# Designing a minibinder against a serine/threonine kinase

The target comes from a non-specific serine/threonine protein kinase of jawed vertebrates and may represent just one domain. Its site is a largely helical surface, with nonpolar side chains lying among polar and charged ones.

Target sequence: MLLGPLSCPGPWGKQVEQLVLYMKAAQLLASSLHLAKAQIKSAKLNPSTAVKQVVKSLNERYKSCISLCRRLTDKLNHFFSDKQRFVDEINSVTAEKLIYNQAVEMVQSAALDEMFKQSEDIAYRYSKASMLLDGLSKILQDPTDIDNVVKYKASVDRRISALCYCTVTLYE

The starting binder, 77 residues long: MTIEERVEAQVEKYGPYFSPKRRKYLALFLYFRDMLKELDSLSSDDDDFSFDSWLSSDSEEDRLNSSFFSYFDSVLS

This is the structural model for those sequences.
């Protein structure tokens, strides 16, 4: 099944799930440090050498965890910034917007019908969408937008090829 | 403008281009990104840990973490 343009680059969803886990780990470390500070200030915990070393270790783990979160956030932010700009470009009232929306609608409709095997000409419908995306890539001016549309077109073309290959294999 | 307000404006604008499940993850990502920027503005370049400095600090960092945890829970509830 084909996914929309945001799904073509792959792993955003999995990387954000990983980030969410590290966010939780960082929060738990911060809560532990806060509790330790409160216990020391209230004299419920004596700040022995061993306690100071545990606090130092928790702080190091917290900062290491935040560093991992920052690296993942930077990677995800590159993807999101490209998405924002692409969406903003499409949301401008232009021929490019109309062509893109038409192509996406055609791909999503064909993918839905393929899933339910409800229609003939699935490969043809994908090929019409591919033609629209090809034309769009030739009228766009920003290299990043062109690359996004070309990648989406490539995904659609792979679906067309798989349908043609599968049909030949099944009936030989 | 609070982090939450900025995040929800971005989610309103860009959320329709994400699946419903991924919209929640978008919100958490945007919140944490902005929180990291505020954490960076609070931290010194000095990496050395000082127990006495840590113990005496008035923790804006603790406030930021608490606000994030509350938002995190509200989004995933």
């Amino acid at each position: 099944m084909l996914l929309g343009p945001l799904s073509c680059p792959g792993p955003w969803g999995k990387q954000v799930e990983q980030l969410v886990l590290y966010m939780k780990a960082a929060q738990l470390l911060a809560s532990s440090l806060h509790l330790a500070k409160a216990q020391i200030k209230s004299a419920k915990l004596n700040p022995s050498t061993a306690v100071k070393q545990v606090v130092k270790s928790l702080n190091e783990r917290y900062k290491s965890c935040i560093s991992l979160c920052r690296r993942l956030t930077d990677k995800l932010n590159h993807f999101f910034s490209d998405k924002q700009r692409f969406v903003d470009e499409i949301n401008s009232v232009t021929a490019e917007k109309l062509i893109y929306n038409q192509a996406v609608e055609m791909v999503q409709s064909a993918a839905l019908d393929e899933m339910f095997k409800q229609s003939e000409d699935i490969a043809y419908r994908y090929s019409k969408a591919s033609m629209l995306l090809d034309g769009l890539s030739k009228i766009l001016q920003d290299p990043t937008d062109i690359d996004n549309v070309v990648k989406y077109k490539a995904s659609v073309d792979r679906r067309i090829s798989a349908l043609c290959y599968c049909t030949v294999t099944l009936y030989e | 403008m609070t982090i939450e307000e900025r995040v929800e404006a971005q989610v309103e604008k860009y959320g329709p281009y994400f699946s419903p499940k991924r919209r929640k993850y978008l919100a958490l990502f945007l919140y944490f990104r902005d929180m990291l920027k505020e954490l960076d503005s609070l931290s010194s370049d000095d990496d050395d840990f000082s127990f006495d400095s840590w113990l005496s600090s008035d923790s804006e960092e603790d406030r930021l973490n608490s606000s994030f945890f509350s938002y995190f829970d509200s989004v995933l509830s």

All structures here are models, and every effect on binding is computed from them rather than measured. Each variant changes the binder and is compared with the baseline, the best design so far.

## 1. Position 67

What happens with glutamate in place of Ser67? Predicted affinity is about the same, and the baseline stays. Neither side chain at this fourth-helix position makes lasting contact with the target, so the added charge probably has little to act on.

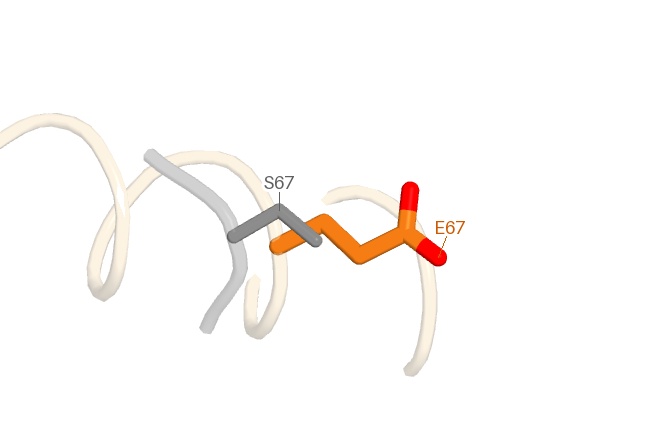
Glutamate in place of Ser67, with the old side chain gray and the new one orange; target residues, blue in close-ups, are too distant to appear. Throughout, dashed lines are the polar contacts of just the one model drawn; the text follows the consensus of the predictions, so the two can differ.

## 2. Position 73

How does asparagine in place of Asp73 fare? It scores level with the baseline and is not kept. In the fourth helix, aspartate has no steady partner, and the uncharged amide only grazes target Lys24 and Gln27, apparently too lightly to matter.

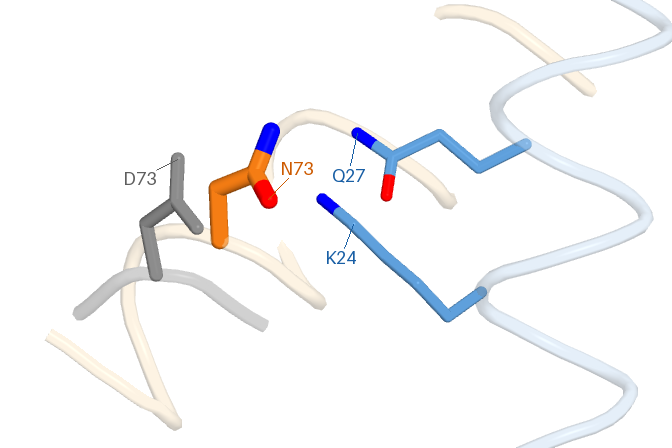
Asparagine in place of Asp73, with target Lys24 and Gln27.

## 3. Positions 32, 55, 57 and 61

What about lysine in place of Phe32, histidine for Leu55, tyrosine for Ser57 and glycine for Glu61? The result is a large predicted loss, with no reliable placement of the binder. In the baseline, Phe32 of the second helix covers target Leu19, Met23 and Cys69, a nonpolar patch ill suited to a charge. Leu55 meets target Ile40 and Lys41, Ser57 hydrogen-bonds to Lys37, and Glu61 touches Tyr62. Any of the changes could contribute.

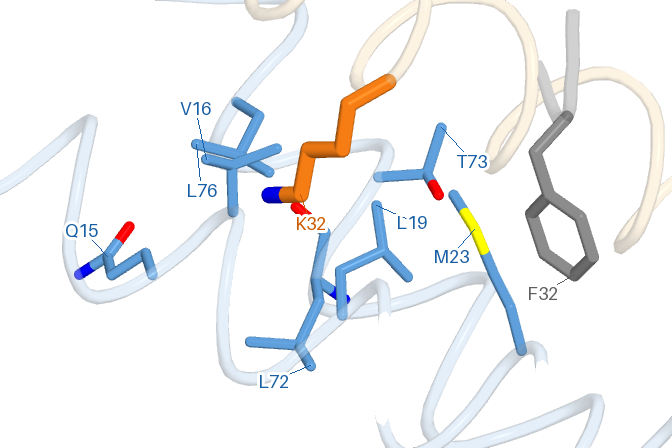
Lysine in place of Phe32, laid onto the baseline pose, with target residues including Leu19 and Met23.

## 4. Position 18

What does asparagine in place of Phe18 do? It makes a far poorer predicted binder. From the loop after the first helix, phenylalanine rests against target Trp12, Phe80 and Lys83. Asparagine holds no lasting contact, and the binder sits differently. A small polar group seemingly cannot replace a ring in this aromatic cluster.

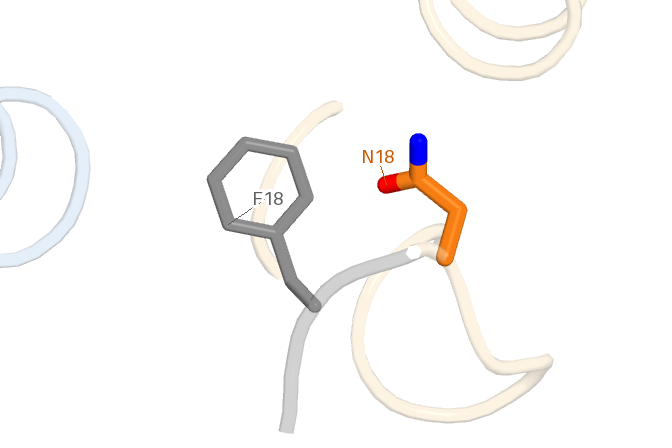
Asparagine in place of Phe18, with the old binder laid onto the new pose and no target residue near enough to draw.

## 5. Positions 22, 25, 29 and 32

Now take lysine in place of Arg22, asparagine for Tyr25, methionine for Phe29 and tryptophan for Phe32: what follows? Predicted affinity is much lower, and the second helix, which carries them all, docks differently. Position 22 remains marginal, while position 25 loses target Val16 and Glu17. Met29 finds no steady partner, and Trp32 takes over Phe29's patch of target Thr73, Leu76, Asn77 and Phe80. The original ring pattern may position this helix, though no change is isolated.

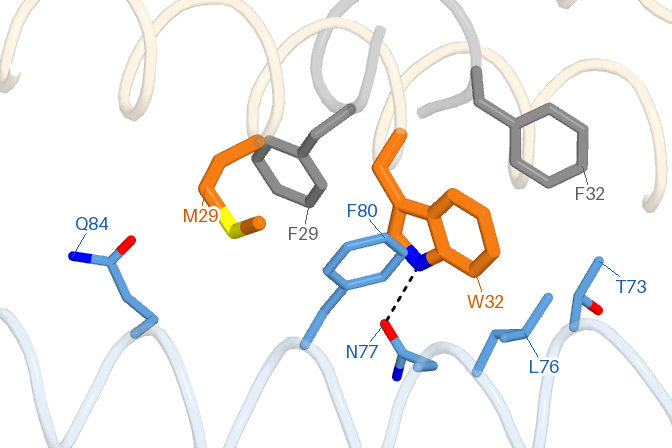
Methionine and tryptophan in place of Phe29 and Phe32, with the old binder laid onto the new pose near target Thr73, Leu76, Asn77, Phe80 and Gln84.

## 6. Positions 14, 17, 26 and 32

Where do glutamate in place of Tyr14, leucine for Tyr17, and methionine for both Leu26 and Phe32 lead? They score far below the baseline, and the pose is uncertain. The tyrosines had covered target Val87 and hydrogen-bonded to Asp88 and Asn91, while Leu26 met Trp12 and Phe80. Glutamate might repel target Asp88, but the lost rings offer another explanation.

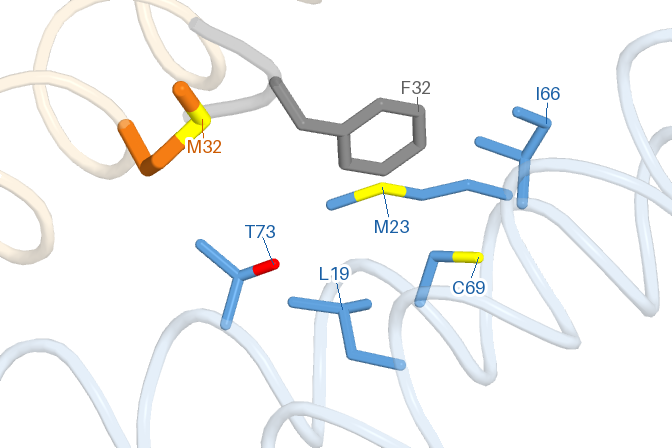
Methionine in place of Phe32, laid onto the baseline pose, with target residues including Leu19, Met23 and Cys69.

## 7. Position 54

What comes of phenylalanine in place of Trp54? Predicted binding is essentially unchanged, so tryptophan stays. The smaller ring in the third helix still reaches target Leu33, Lys37 and Val55, though the Ala36 contact and a backbone hydrogen bond to Lys37 disappear. Either aromatic seems adequate.

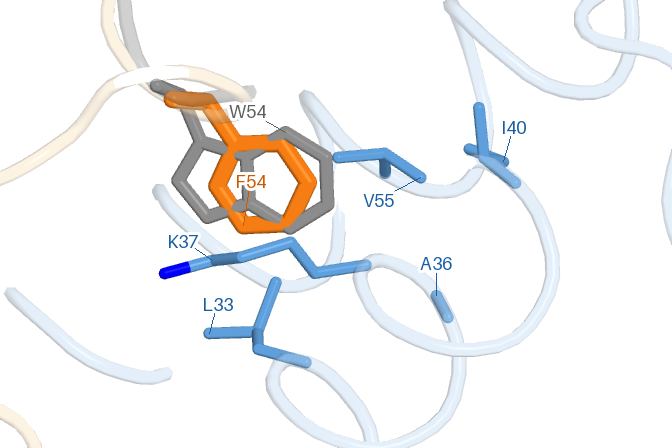
Phenylalanine in place of Trp54, with target Leu33, Ala36, Lys37, Ile40 and Val55.

## 8. Position 30

And alanine in place of Leu30? This is predicted to impair binding severely, leaving no dependable pose. Leucine in the second helix touches only target Phe80. Cutting it back to a methyl group may open a gap beside that ring or weaken the binder's own core.

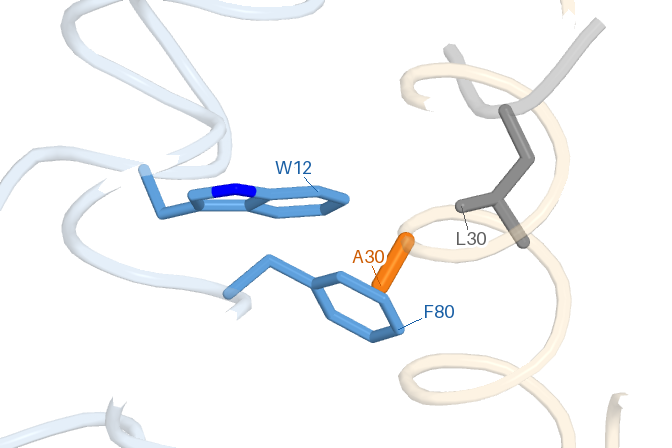
Alanine in place of Leu30, laid onto the baseline pose, with target Trp12 and Phe80.

## 9. Positions 28, 30, 49 and 68

How does the binder respond to methionine in place of Leu28, phenylalanine for Leu30, leucine for Phe49 and tyrosine for Phe68? Predicted affinity falls steeply, and the docking is unresolved. The originals meet target Val20, Phe80, Lys56 with Asn59, and Met23, respectively. The replacements are largely nonpolar too, suggesting that shape matters somewhere in this set.

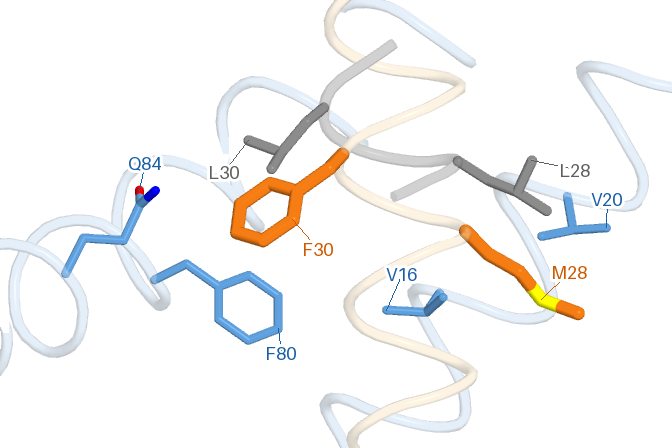
Methionine and phenylalanine in place of Leu28 and Leu30, with target Val16, Val20, Phe80 and Gln84.

## 10. Positions 21, 51, 62 and 69

What results from aspartate in place of Lys21, isoleucine for Phe51, glycine for Asp62 and aspartate for Phe69? The variant is a much poorer predicted binder, and it shifts. Position 21 has no steady partner either way. Position 51 moves from target Ile40, Pro47, Lys52 and Val55 to Leu33 and Asn59. The fourth helix loses Asp62's hydrogen bond to target His34 and Phe69's contact with Gln27, perhaps loosening that side. The causes cannot be separated.

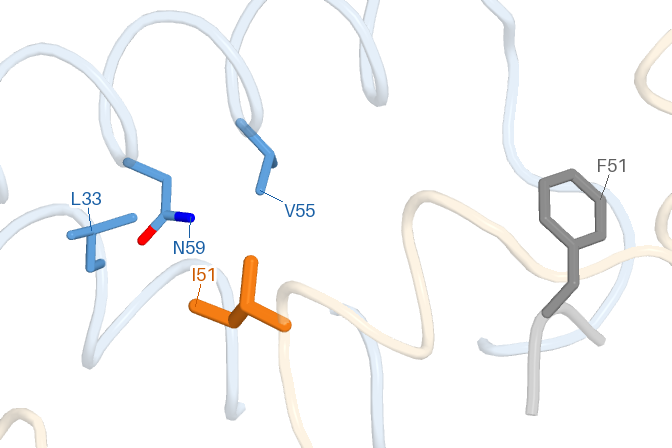
Isoleucine in place of Phe51, with the old binder laid onto the new pose near target Leu33, Val55 and Asn59.

## 11. Position 65

What is the effect of leucine in place of Asn65? It is a predicted loss. From the fourth helix, asparagine touches target Ala30 and hydrogen-bonds to Tyr62; leucine does neither. The binder shifts, gaining some contacts while losing those with target Trp12 at Leu26 and Val20 at Leu28. Leucine may simply find no partner to hold this helix in place.

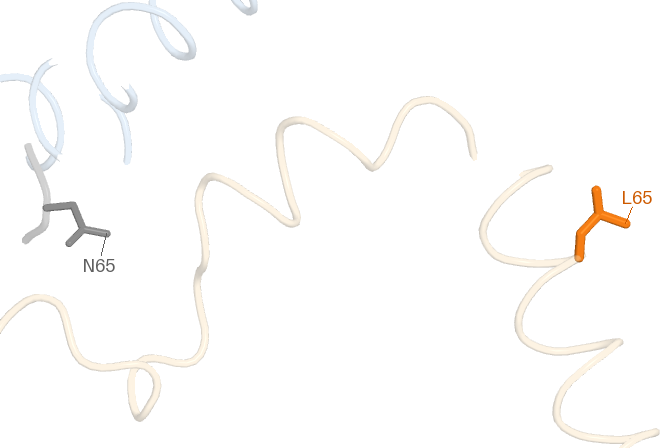
Leucine in place of Asn65, with the old binder laid onto the new pose and no target residue within drawing range.

## 12. Position 51

How about glutamine in place of Phe51? It is predicted to improve binding and becomes the baseline. This third-helix position gives up target Ile40, Pro47 and Val55 and only brushes Lys52. Binder Trp54 and Tyr17 also lose interactions, although Phe29 gains target Leu19. The contacts do not explain the gain.

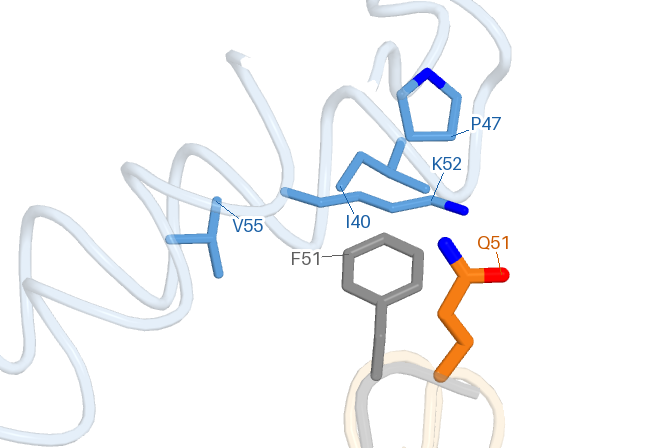
Glutamine in place of Phe51, with target Ile40, Pro47, Lys52 and Val55.

## 13. Positions 13, 51, 65 and 73

What happens with arginine in place of Lys13, phenylalanine for Gln51, tyrosine for Asn65 and asparagine for Asp73? The variant scores above the baseline, and all four changes carry forward. Arg13 keeps the salt bridge to target Asp88, and Asn73 keeps a hydrogen bond to Gln27 that aspartate makes in the Gln51 design. Phe51 recovers its former patch, while Trp54 regains target Leu33 and Ala36. Tyr65 settles against target Ile66, where asparagine had only skimmed Tyr62. Added nonpolar contact may help, but no single change earns the credit.

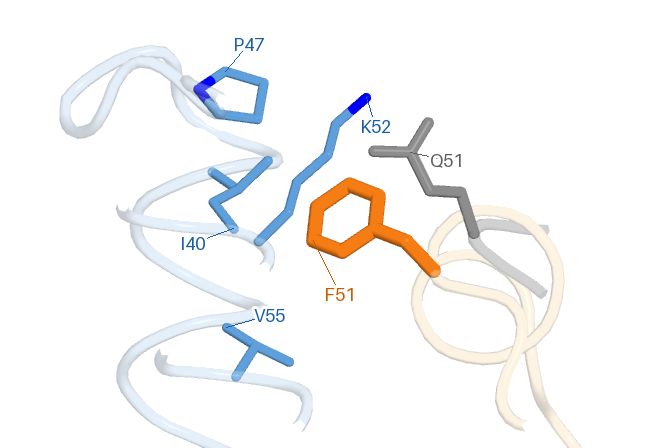
Phenylalanine in place of Gln51, with target Ile40, Pro47, Lys52 and Val55.

## 14. Position 14

Where does tryptophan in place of Tyr14 leave the design? Predicted affinity hardly moves, and tyrosine stays. The larger ring in the first helix keeps target Phe80 and Gln84 and reaches Leu6, but loses Val87 and the hydrogen bond to Asp88. The exchange seems to balance out.

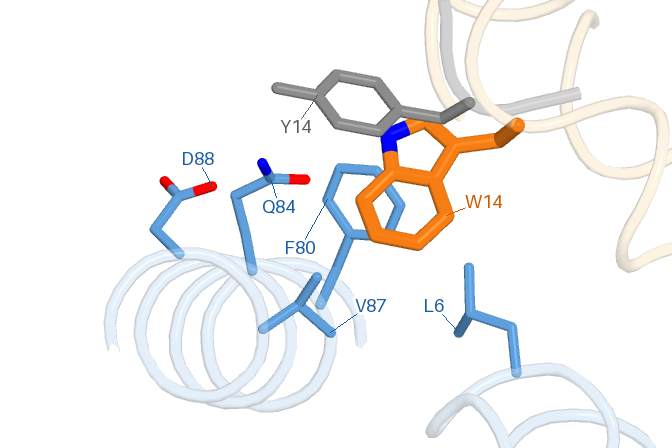
Tryptophan in place of Tyr14, with target Leu6, Phe80, Gln84, Val87 and Asp88.

## 15. Position 30

What does histidine in place of Leu30 bring? A large predicted loss, even though it still touches target Phe80. Binder Phe29 loses target Leu19, and Tyr14 lies less closely against Asp88. Together with the alanine result, this suggests that the position needs leucine's nonpolar bulk and shape, beyond mere contact.

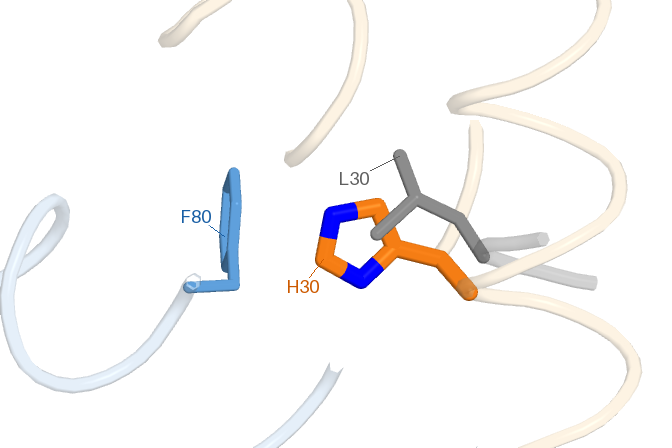
Histidine in place of Leu30, with target Phe80.

## 16. Positions 13, 18, 30 and 55

What follows from leucine in place of Arg13, tyrosine for Phe18, alanine for Leu30 and glutamate for Leu55? The variant is a far poorer predicted binder, with no trustworthy pose. Leucine cannot form the salt bridge to target Asp88, and polar groups enter positions that faced target Leu6, Trp12 and Phe80 (position 18) and Ile40 (position 55). Ala30 alone was very damaging earlier and could suffice here.

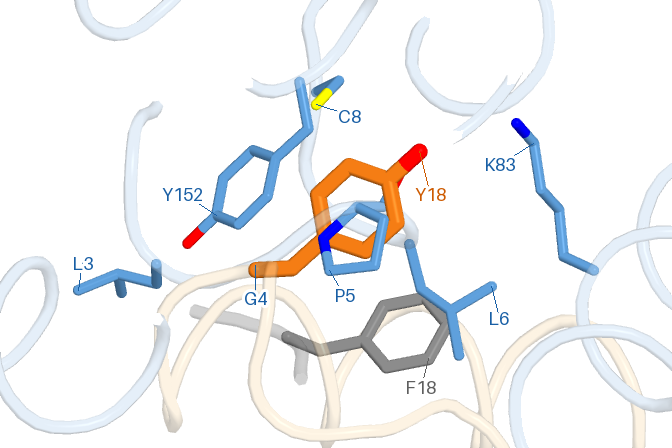
Tyrosine in place of Phe18, laid onto the baseline pose, with target residues including Leu3, Leu6 and Lys83.

## What the predictions favor

The best design is variant 13, a far better predicted binder than the start. It differs by Arg13, Tyr65 and Asn73, with position 51 back to phenylalanine.

Final sequence: MTIEERVEAQVERYGPYFSPKRRKYLALFLYFRDMLKELDSLSSDDDDFSFDSWLSSDSEEDRLYSSFFSYFNSVLS

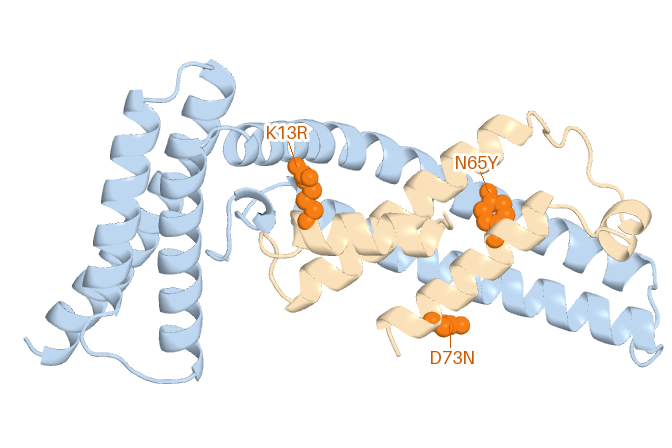
The final complex, with the target pale blue, the binder pale orange and side chains that differ from the start as orange spheres.

The predictions favor a close nonpolar fit around target Trp12 and Phe80. Binder Phe18 and Leu30 have the clearest support, with Leu26 alongside. Tyr25, Leu28, Phe29 and Phe32 extend the surface across target Val16, Leu19, Val20, Met23 and Thr73, though these were changed only in groups.

Either tested aromatic serves at binder positions 14 and 54, while position 51 accepts glutamine as well as phenylalanine. The best model also sets Tyr65 against target Ile66 and pairs binder Arg13, Arg33, Asp40 and Asn73 with target Asp88, Asn77, Arg70 and Gln27, respectively.

The predictions argue against small or polar replacements for Phe18 and Leu30, leucine at position 65, and changing several nonpolar contact residues at once.